# Reworking a minibinder against Methyl-accepting chemotaxis protein

Our target is Methyl-accepting chemotaxis protein from Caldanaerobacter subterraneus, and a 90-residue minibinder is the starting reference.

Target sequence: MKGTIVGTWIKTLRDLYGNDVVDESLKSVGWEPDRVITPLEDIDDDEVRRIFAKVSEKTGKNVNEIWREVGRQNIKTFSEWFPSYFAGRRLVNFLMMMDEVHLQLTKMIKGATPPRLIAKPVAKDAIEMEYVSKRKMYDYFLGLIEGSSKFFKEEISVEEVERGEKDGFSRLKVRIKFKNPVFEYKKNVWGLVPR

Starting binder sequence: NDDDDEEEKEMLRNFFRDFVNMMINQFATPKQQKKLKKELKKFLKSSKKKSSEEFIEEAQEILEAMFILAANGNSEESYEAVLAVLRKFR

Modelled complex:
């Protein structure tokens, strides 16, 4: 995983569970708590997994619940760090563009391996969105959707359509229904967006 | 088509701007930040005339210089290296 995203997760864990819990969890994988994580460095997925497992142990919270809370809170950090993706948009436009945003990231950041976030409209008030990745991070993905709903102040319901693993890829498909839909599909540089 | 290409270029520049600004804010001293942000704006303005491939190559080199700045604790040498690469491509 790239240092940028791991850095946001460690900051978010500190905000959620406090510095003492996180410092001890970092030490458990051999990190100095004051380690500077640079944006382009590669961090071992197993080290990240072990950090979260230690936070789970220390807080008594299920690790999937921790990932979901991290996902929710992470949207705030992303909105502060990458404001151009949030400004002037509705929730549906934001969700529909994320796959193309990730594809463009791979052009500028060598070795980035982001998930696919394939989205399409399926009704006047709903989209389907499919998470596809070699990493099984379903609860983080669900948390990001929930945090996005909170950030844009737009109510949604999320129904799991299916999940599974095939050929080393983890897949989770959800249907996202908007309580007060105002859909306008506009083509943009990142792809088609519901109208 | 040409309209999609121009929108894609603008979003790439916006992503790059946000990403480099985030790195400047996080890893550069307050004194360095003012100068780096000024040079970043000049690079981005000049980048409007460049192809997407040319922009991506230059952006990667700038990001690598920013990584070295972050890794070396914002040393004067690494700071001046970032300035040099920004000015090289302006």
């Amino acid at each position: 995983m790239k240092g940028t995203i791991v850095g946001t997760w460690i900051k978010t864990l500190r905000d959620l569970y406090g510095n003492d819990v996180v410092d001890e969890s970092l030490k458990s994988v051999g990190w100095e708590p004051d380690r500077v994580i640079t944006p382009l460095e590669d961090i071992d997925d197993d080290e990240v997994r072990r950090i979260f497992a230690k936070v789970s142990e220390k807080t008594g919270k299920n690790v999937n619940e921790i990932w979901r809370e991290v996902g929710r809170q992470n949207i705030k950090t992303f909105s502060e760090w990458f404001p151009s993706y949030f400004a002037g948009r509705r929730l549906v436009n934001f969700l529909m563009m994320m796959d193309e945003v990730h594809l463009q990231l791979t052009k500028m950041i060598k070795g980035a391996t982001p998930p696919r976030l394939i989205a399409k409209p399926v009704a006047k008030d709903a989209i389907e969105m499919e998470y596809v990745s070699k990493r099984k991070m379903y609860d983080y993905f669900l948390g990001l959707i929930e945090g996005s709903s909170k950030f844009f102040k737009e109510e949604i319901s999320v129904e799991e359509v299916e999940r599974g693993e095939k050929d080393g890829f983890s897949r989770l498909k959800v249907r996202i229904k908007f309580k007060n839909p105002v859909f306008e599909y506009k083509k943009n540089v990142w792809g088609l967006v519901p109208r | 088509n040409d309209d999609d290409d121009e929108e894609e270029k603008e979003m790439l520049r916006n992503f790059f701007r946000d990403f480099v600004n985030m790195m400047i804010n996080q890893f550069a001293t307050p004194k360095q930040q003012k100068k780096l942000k000024k040079e970043l704006k000049k690079f981005l303005k000049s980048s409007k005339k460049k192809s997407s491939e040319e922009f991506i190559e230059e952006a990667q080199e700038i990001l690598e210089a920013m990584f070295i700045l972050a890794a070396n604790g914002n040393s004067e040498e690494s700071y001046e290296a970032v300035l040099a690469v920004l000015r090289k491509f302006r």

Every structure and every outcome in this talk is computed by a prediction model; no assay has measured any of it.

## F19H/Q26M/F67L/A71P

The first design changes two positions on the binder's helix 1, Phe19 to His and Gln26 to Met, and two on its helix 3, Phe67 to Leu and Ala71 to Pro. It ranks level with the reference, so none of the four edits is carried forward.

In the reference, binder Phe19 lies against target Thr4, Leu40, Phe82 and Ile109. His19 keeps Phe82, adds Leu105 and hydrogen-bonds to Tyr85, but loses the other three. Met26 gains packing on target Trp81, while Leu67 keeps Leu40 and gives up Thr38. Pro71 changes little. Gains and losses may roughly cancel, though four edits together can't tell us what each one does.

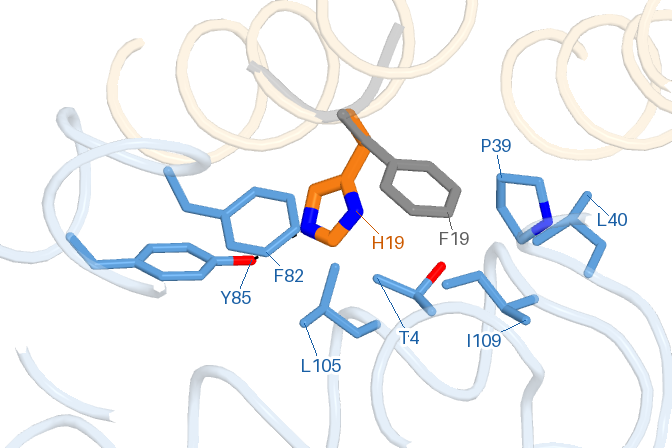
Close-up of F19H, with the old side chain in gray, the new one in orange and target residues Thr4, Leu40, Phe82, Tyr85 and Ile109 among those in blue. Dashes in these pictures mark polar contacts in a single prediction; the text counts only contacts that most of the models share.

## D4Q

Next comes a single edit in the loop before helix 1: binder Asp4 becomes Gln. The predicted effect is neutral, and the reference stays as it is.

Asp4 makes only slight contact with target Asn188 and Val189, out in a loop near the target's C-terminal end. Gln4 rests more firmly on Val189. The edit also removes a negative charge, yet the ranking doesn't move. Perhaps one modest contact at the rim of the interface is simply too little to matter.

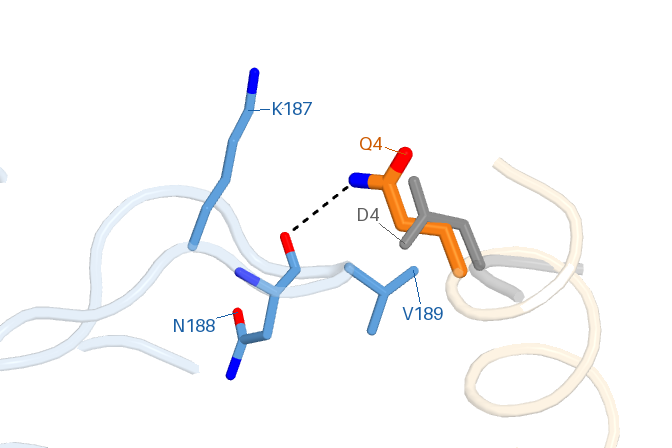
Close-up of D4Q beside target residues Lys187, Asn188 and Val189.

## L12F/F15D/M22W/F67Y

Now four aromatic or hydrophobic positions change at once: Leu12 to Phe, Phe15 to Asp and Met22 to Trp on helix 1, plus Phe67 to Tyr on helix 3. This design ranks far worse, and the reference is kept.

In the reference, Leu12 packs on target Gln104, and Met22 on Trp81. Phe15 sits among Phe82, Tyr85, Leu105 and Met108, while Phe67 covers Thr38 and Leu40. The model gives no dependable placement for the new side chains, so there are no new contacts to read. A charged Asp15 is a poor match for that largely hydrophobic pocket, which is a plausible part of the trouble, but the other three edits may share the blame.

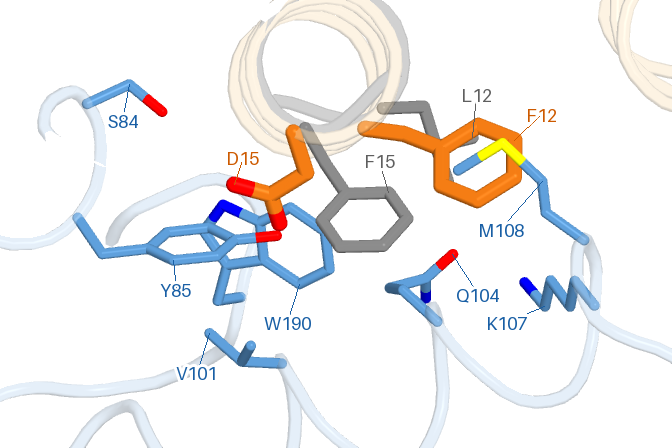
Close-up of L12F and F15D, the variant laid onto the earlier design's pose, with target residues including Tyr85, Gln104 and Met108.

## R17T

Binder Arg17, on helix 1, becomes Thr. The design ranks about even with the reference, and Arg17 remains.

Arg17 only grazes target Ser84, and Thr17 makes no lasting contact with the target at all. The likely reading is short: a side chain that contributes little can be shortened at little predicted cost.

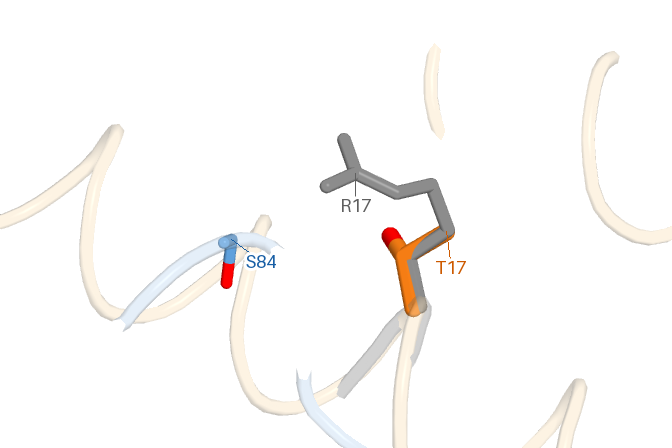
Close-up of R17T beside target residue Ser84.

## D4T/L12I/M22F/M23R

This design combines Asp4 to Thr in the leading loop with Leu12 to Ile, Met22 to Phe and Met23 to Arg on helix 1. The predicted effect is strongly negative, and all four edits are dropped.

The reference has Leu12 on target Gln104, Met22 on Trp81 and Met23 on Pro39, with Asp4 near Asn188 and Val189. None of the replacements is placed reliably. Arg23 puts a charge where a hydrophobic side chain met a proline, and that could hurt. Still, the combination doesn't isolate it, and the contacts alone don't explain so large a drop.

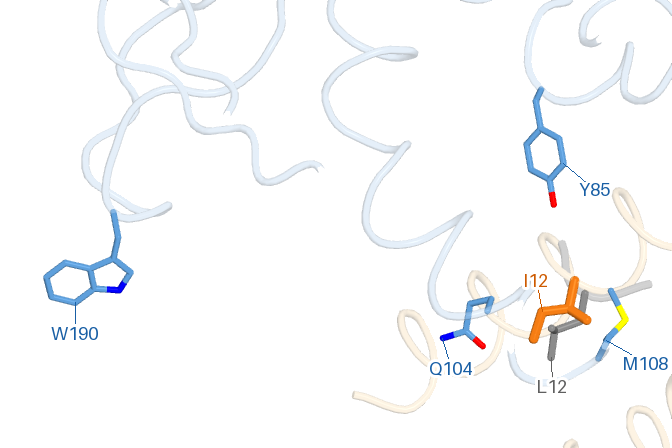
Close-up of L12I with target residues Tyr85, Gln104, Met108 and Trp190.

## R17K

We return to position 17 on helix 1, where Arg now becomes Lys. There is no clear change in rank, and the reference carries on with Arg17.

Lys17 brushes target Ser84 just as lightly as Arg17 does. The positive charge is kept and so is the weak contact, which fits a neutral result.

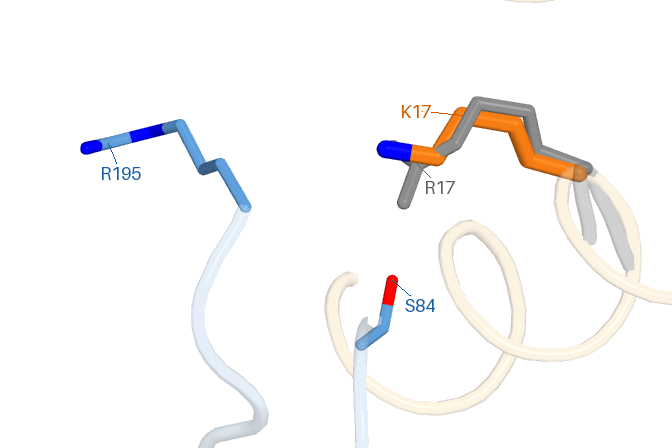
Close-up of R17K with target residues Ser84 and Arg195.

## F16L/F27Y/L63F/A71L

Here helix 1 takes Phe16 to Leu and Phe27 to Tyr, while helix 3 takes Leu63 to Phe and Ala71 to Leu. Overall, the design ranks on a par with the reference, and nothing is carried forward.

The contacts, however, change a good deal, because the binder adopts a different pose. Phe16 packs on target Met108, but Leu16 has no steady partner. Phe27 leaves Pro39, and Tyr27 hydrogen-bonds to Trp81. Phe63 reaches Phe82, Leu105 and Ile109 as well as Met108, which Leu63 already touched. Leu71 packs on Thr4, Gly7, Thr8 and Trp81. The larger hydrophobic side chains on helix 3 may offset what helix 1 loses, but the new pose makes that hard to separate.

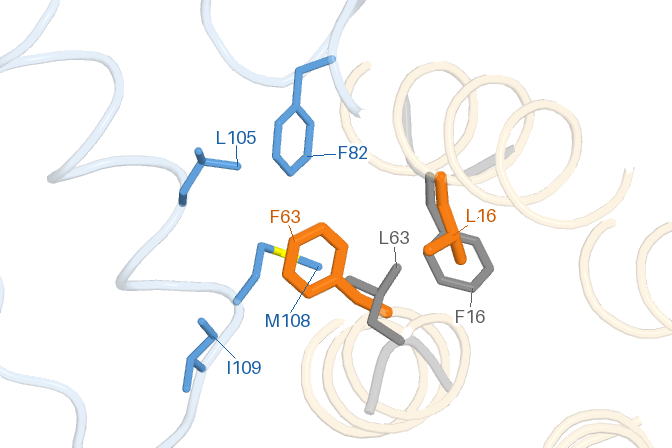
Close-up of F16L and L63F, the old binder laid onto the new pose, with target residues Phe82, Leu105, Met108 and Ile109.

## F19V

Position 19, in the middle of helix 1, now changes alone, from Phe to Val. This one ranks worse, and Phe19 stays.

Phe19 spans target Thr4, Leu40, Phe82 and Ile109. Val19 has no dependable modelled placement, so its contacts stay unknown. What we can say is that Val is much smaller and lacks the aromatic ring, so it probably fills this hydrophobic site less well.

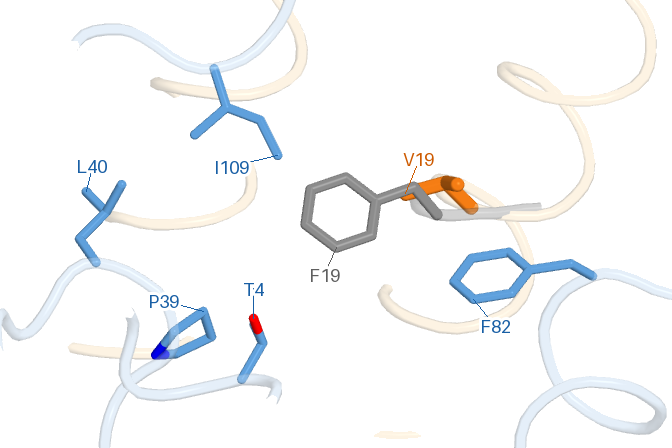
Close-up of F19V with target residues Thr4, Pro39, Leu40, Phe82 and Ile109.

## E8H

Near the start of helix 1, binder Glu8 becomes His. The ranking is essentially unchanged, and Glu8 is retained.

Glu8 has mixed surroundings: a salt bridge with target Lys107 and a hydrogen bond to Gln104, but also a like charge nearby in Glu100. His8 loses both polar links, keeps its packing on Gln104 and Val189, and adds Trp190. Elsewhere, binder Met23 lets go of Pro39. Relief from the clash with Glu100 may help balance the lost salt bridge.

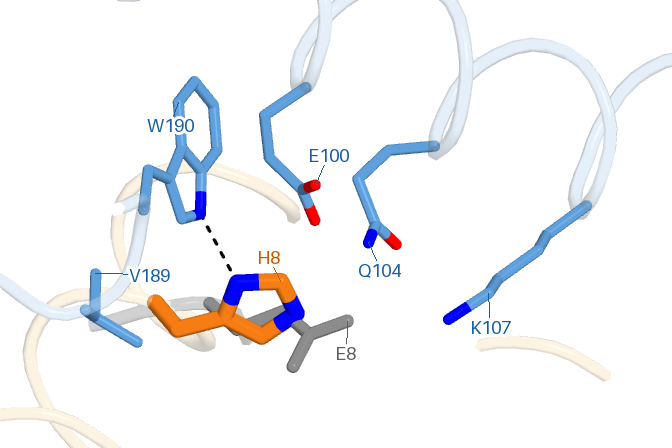
Close-up of E8H with target residues Glu100, Gln104, Lys107, Val189 and Trp190.

## L12R/N14T/N25R/Q60R

Three helix 1 edits, Leu12 to Arg, Asn14 to Thr and Asn25 to Arg, join Gln60 to Arg on helix 3. The design ranks better, and all four edits enter the new reference.

Leu12 only packs on target Gln104. Arg12 hydrogen-bonds to Gln104 and also packs on Met108, despite sitting near the like charge of Lys107. Thr14 trades Ser84 for Tyr85 and Trp190. Asn25 has no steady contact, whereas Arg25 hydrogen-bonds to the backbone of Glu80. Arg60 preserves what Gln60 has: a hydrogen bond to the backbone of Lys107 and packing on Met108. The added polar contacts are a reasonable explanation, but the credit belongs to the group.

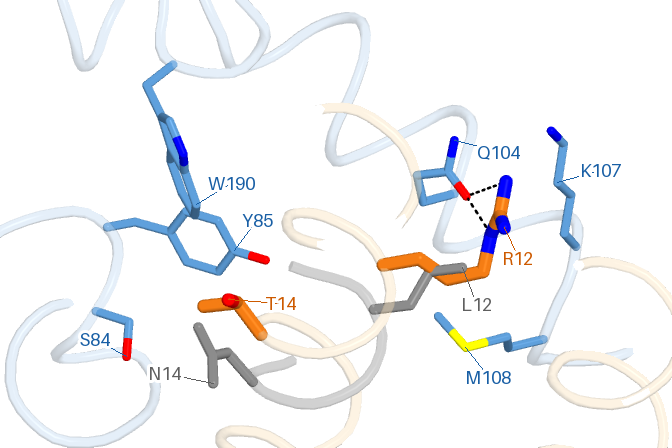
Close-up of L12R and N14T with target residues including Tyr85, Gln104, Lys107, Met108 and Trp190.

## T14I/R17G/D18K/F67W

On this new reference, helix 1 changes Thr14 to Ile, Arg17 to Gly and Asp18 to Lys, and helix 3 changes Phe67 to Trp. The result is far worse, and the reference is unchanged.

Before the edits, Thr14 packs on target Tyr85 and Trp190, and Arg17 now hydrogen-bonds to Ser84. Asp18 hydrogen-bonds to both the side chain and the backbone of Ser84 while packing on Phe82 and Pro83. Phe67 lies on Pro39 and Leu40. No replacement gets a trustworthy position. Gly17 has no side chain to bond with Ser84, and Lys18 reverses a charge; either could contribute, and the data don't separate them.

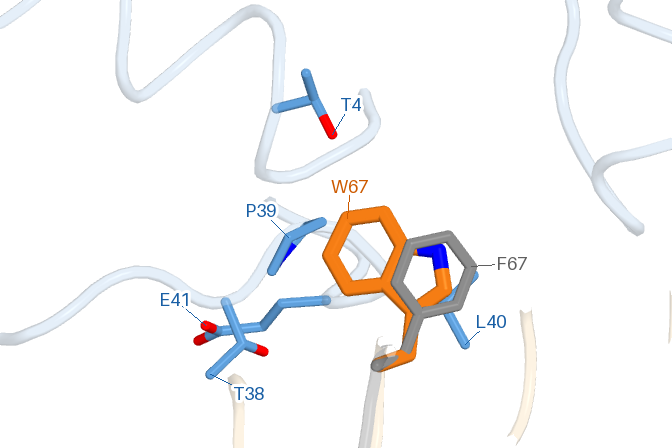
Close-up of F67W, the variant laid onto the earlier design's pose, with target residues Thr4, Thr38, Pro39, Leu40 and Glu41.

## F19Y

Phe19 on helix 1 becomes Tyr, a change that adds one hydroxyl to the ring. The predicted effect is neutral here, so Phe19 holds its place.

Tyr19 keeps the packing on target Phe82 and Ile109 and gains a hydrogen bond to Thr4. The extra bond looks useful on paper, but the contacts don't explain why it fails to lift the ranking.

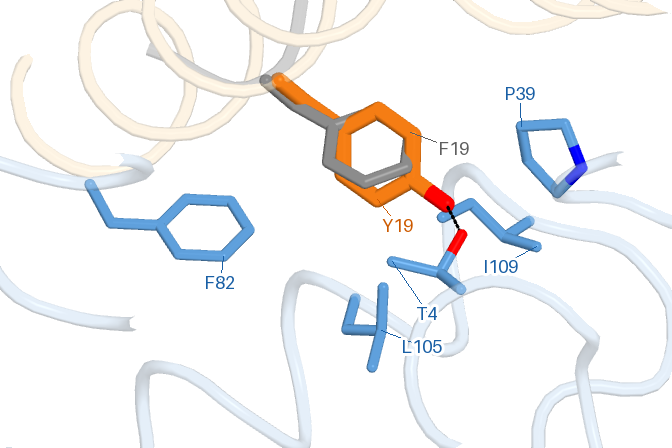
Close-up of F19Y with target residues Thr4, Pro39, Phe82, Leu105 and Ile109.

## F15H/F16V/F55V/A71S

Three phenylalanines shrink or turn polar: Phe15 to His and Phe16 to Val on helix 1, and Phe55 to Val on helix 3. Ala71 to Ser, also on helix 3, goes with them. This design ranks far worse, and the edits are discarded.

In the reference, Phe15 packs on target Tyr85, Val101, Leu105 and Met108, and its backbone hydrogen-bonds to Tyr85. Phe16 packs on Met108, while Phe55 and Ala71 touch the target only lightly. The new side chains have no reliable placement. Losing aromatic bulk beside Met108 is a likely factor, though not an isolated one.

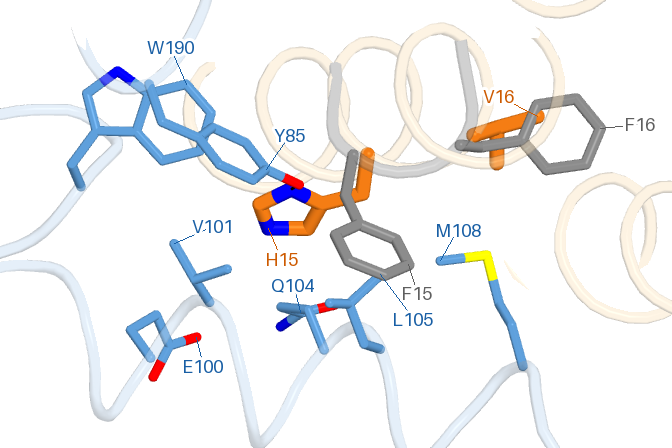
Close-up of F15H and F16V with target residues including Tyr85, Val101, Leu105 and Met108.

## M11K

Binder Met11, near the start of helix 1, becomes Lys. It ranks worse, and Met11 remains.

Met11 packs on target Glu100, Val101 and Gln104, and its backbone hydrogen-bonds to Tyr85. Lys11 forms a salt bridge with Glu100, but those earlier contacts go. The pose shifts too: Glu7 loses Val189 and Glu8 loses its hydrogen bond to Gln104, while Phe15, Phe19 and Met22 each pick up a contact. One new salt bridge apparently doesn't repay the lost packing.

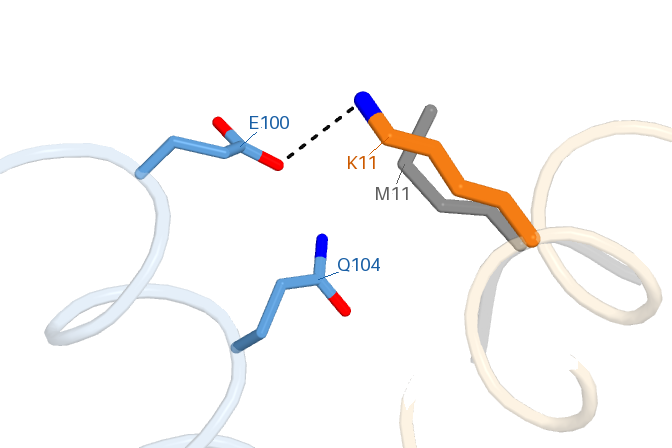
Close-up of M11K, the old binder laid onto the new pose, with target residues Glu100 and Gln104.

## F67H

On helix 3, Phe67 becomes His, with nothing else altered. The design ranks far better, and His67 joins the reference.

Phe67 packs on target Pro39 and Leu40. His67 packs on Thr38, Leu40 and Glu41, and its side chain hydrogen-bonds to the backbone of Leu40. On helix 1, Phe19 now also reaches Leu40, and Phe27 reaches Val36. A side chain that is both aromatic and polar probably suits this loop, where packing surface and exposed backbone lie side by side.

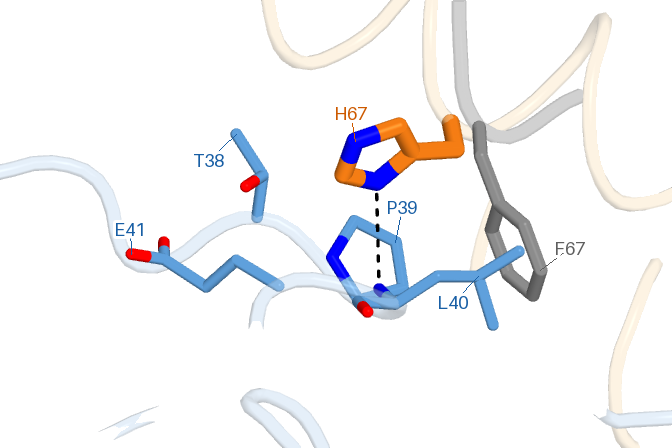
Close-up of F67H with target residues Thr38, Pro39, Leu40 and Glu41.

## R60L

Also on helix 3, Arg60 becomes Leu. The predicted effect is negative, and Arg60 is kept.

Leu60 still packs on target Met108, but the hydrogen bond to the backbone of Lys107 disappears. Binder Ala59 loses Met108 as well, while Met11 gains Gln104. Leu has no polar group to replace the missing bond, which is the simplest explanation.

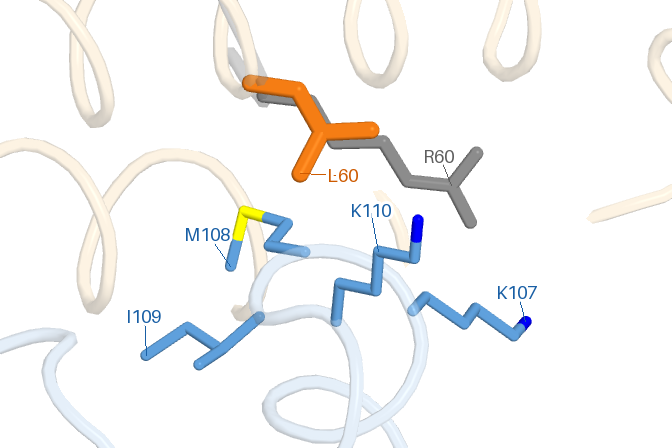
Close-up of R60L with target residues Lys107, Met108, Ile109 and Lys110.

## R12T/T14Y/F15E/F27L

This design changes four helix 1 positions: Arg12 to Thr, Thr14 to Tyr, Phe15 to Glu and Phe27 to Leu. It falls far below the reference, and none of the edits survives.

Arg12 hydrogen-bonds to target Gln104 and packs on Met108; Thr14 packs on Tyr85. Phe15 covers Tyr85, Leu105 and Met108, and Phe27 covers Val36 and Pro39. The replacements have no dependable positions. Glu15 would bring a negative charge to a mostly hydrophobic patch, a probable but unproven contributor.

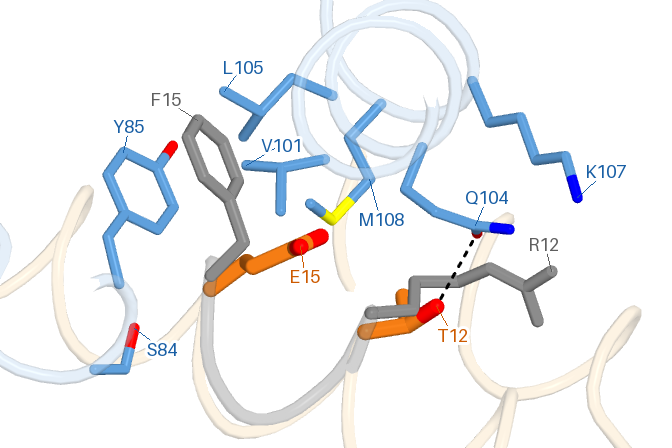
Close-up of R12T and F15E with target residues including Tyr85, Gln104, Leu105, Lys107 and Met108.

## F19Y, with His67 in place

Phe19 to Tyr comes round again, this time on a reference that carries His67. Now it ranks better, and Tyr19 is carried forward.

Phe19 packs on target Thr4, Leu40, Phe82 and Ile109. Tyr19 keeps all four and adds a hydrogen bond to Thr4. The same bond appears in the earlier, neutral test, so it can't be the whole story; the surroundings created by His67 may matter, but the contacts don't prove it.

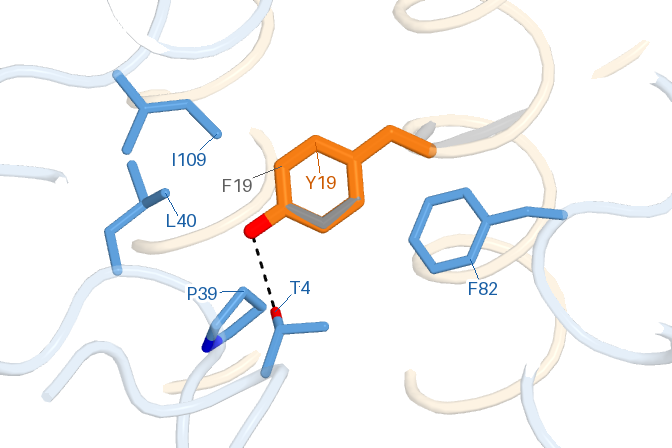
Close-up of F19Y with target residues Thr4, Pro39, Leu40, Phe82 and Ile109.

## The overall best

This last design is the overall best, and it ranks far better than the start. It carries L12R/N14T/F19Y/N25R/Q60R/F67H.

Final binder sequence: NDDDDEEEKEMRRTFFRDYVNMMIRQFATPKQQKKLKKELKKFLKSSKKKSSEEFIEEAREILEAMHILAANGNSEESYEAVLAVLRKFR

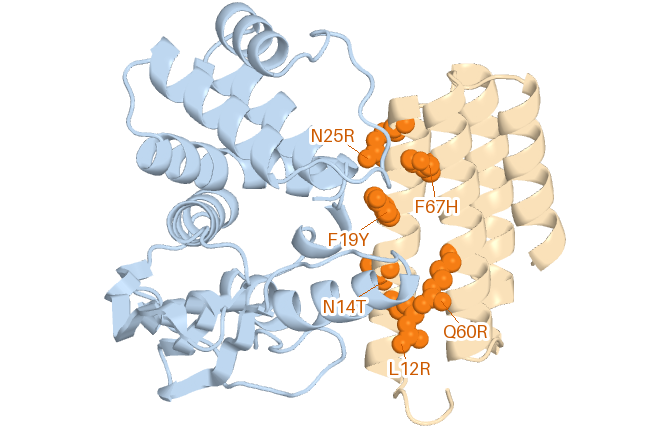
The whole final complex, with the target in pale blue, the binder in pale orange and the side chains that differ from the start as orange spheres.

## What this target wants from a binder

The predictions favor a helix 1 that presents hydrophobic bulk with polar groups around it. Position 15 carries Phe against target Phe82, Tyr85, Leu105 and Met108; Asp, His and Glu there all appear in designs that rank far worse, though always with other edits. Position 11 favors Met over Lys. Position 19 wants a large aromatic: Val ranks worse alone, and Tyr helps once His67 is present.

On helix 3, position 67 favors His, which meets both the surface and the backbone of the Thr38 to Glu41 loop. Position 60 needs a side chain that can hydrogen-bond to the backbone of Lys107, as Gln and Arg do and Leu can't. Arg12, Thr14 and Arg25 belong to a successful group, so their separate worth remains open. Asp18, with its bonds to Ser84, seems worth keeping, but its only replacement was tested in company.

The things to avoid are charge in the hydrophobic center and the loss of a polar contact for mere grease. At the edge, positions 4 and 17 tolerate some single changes, so effort there promises less.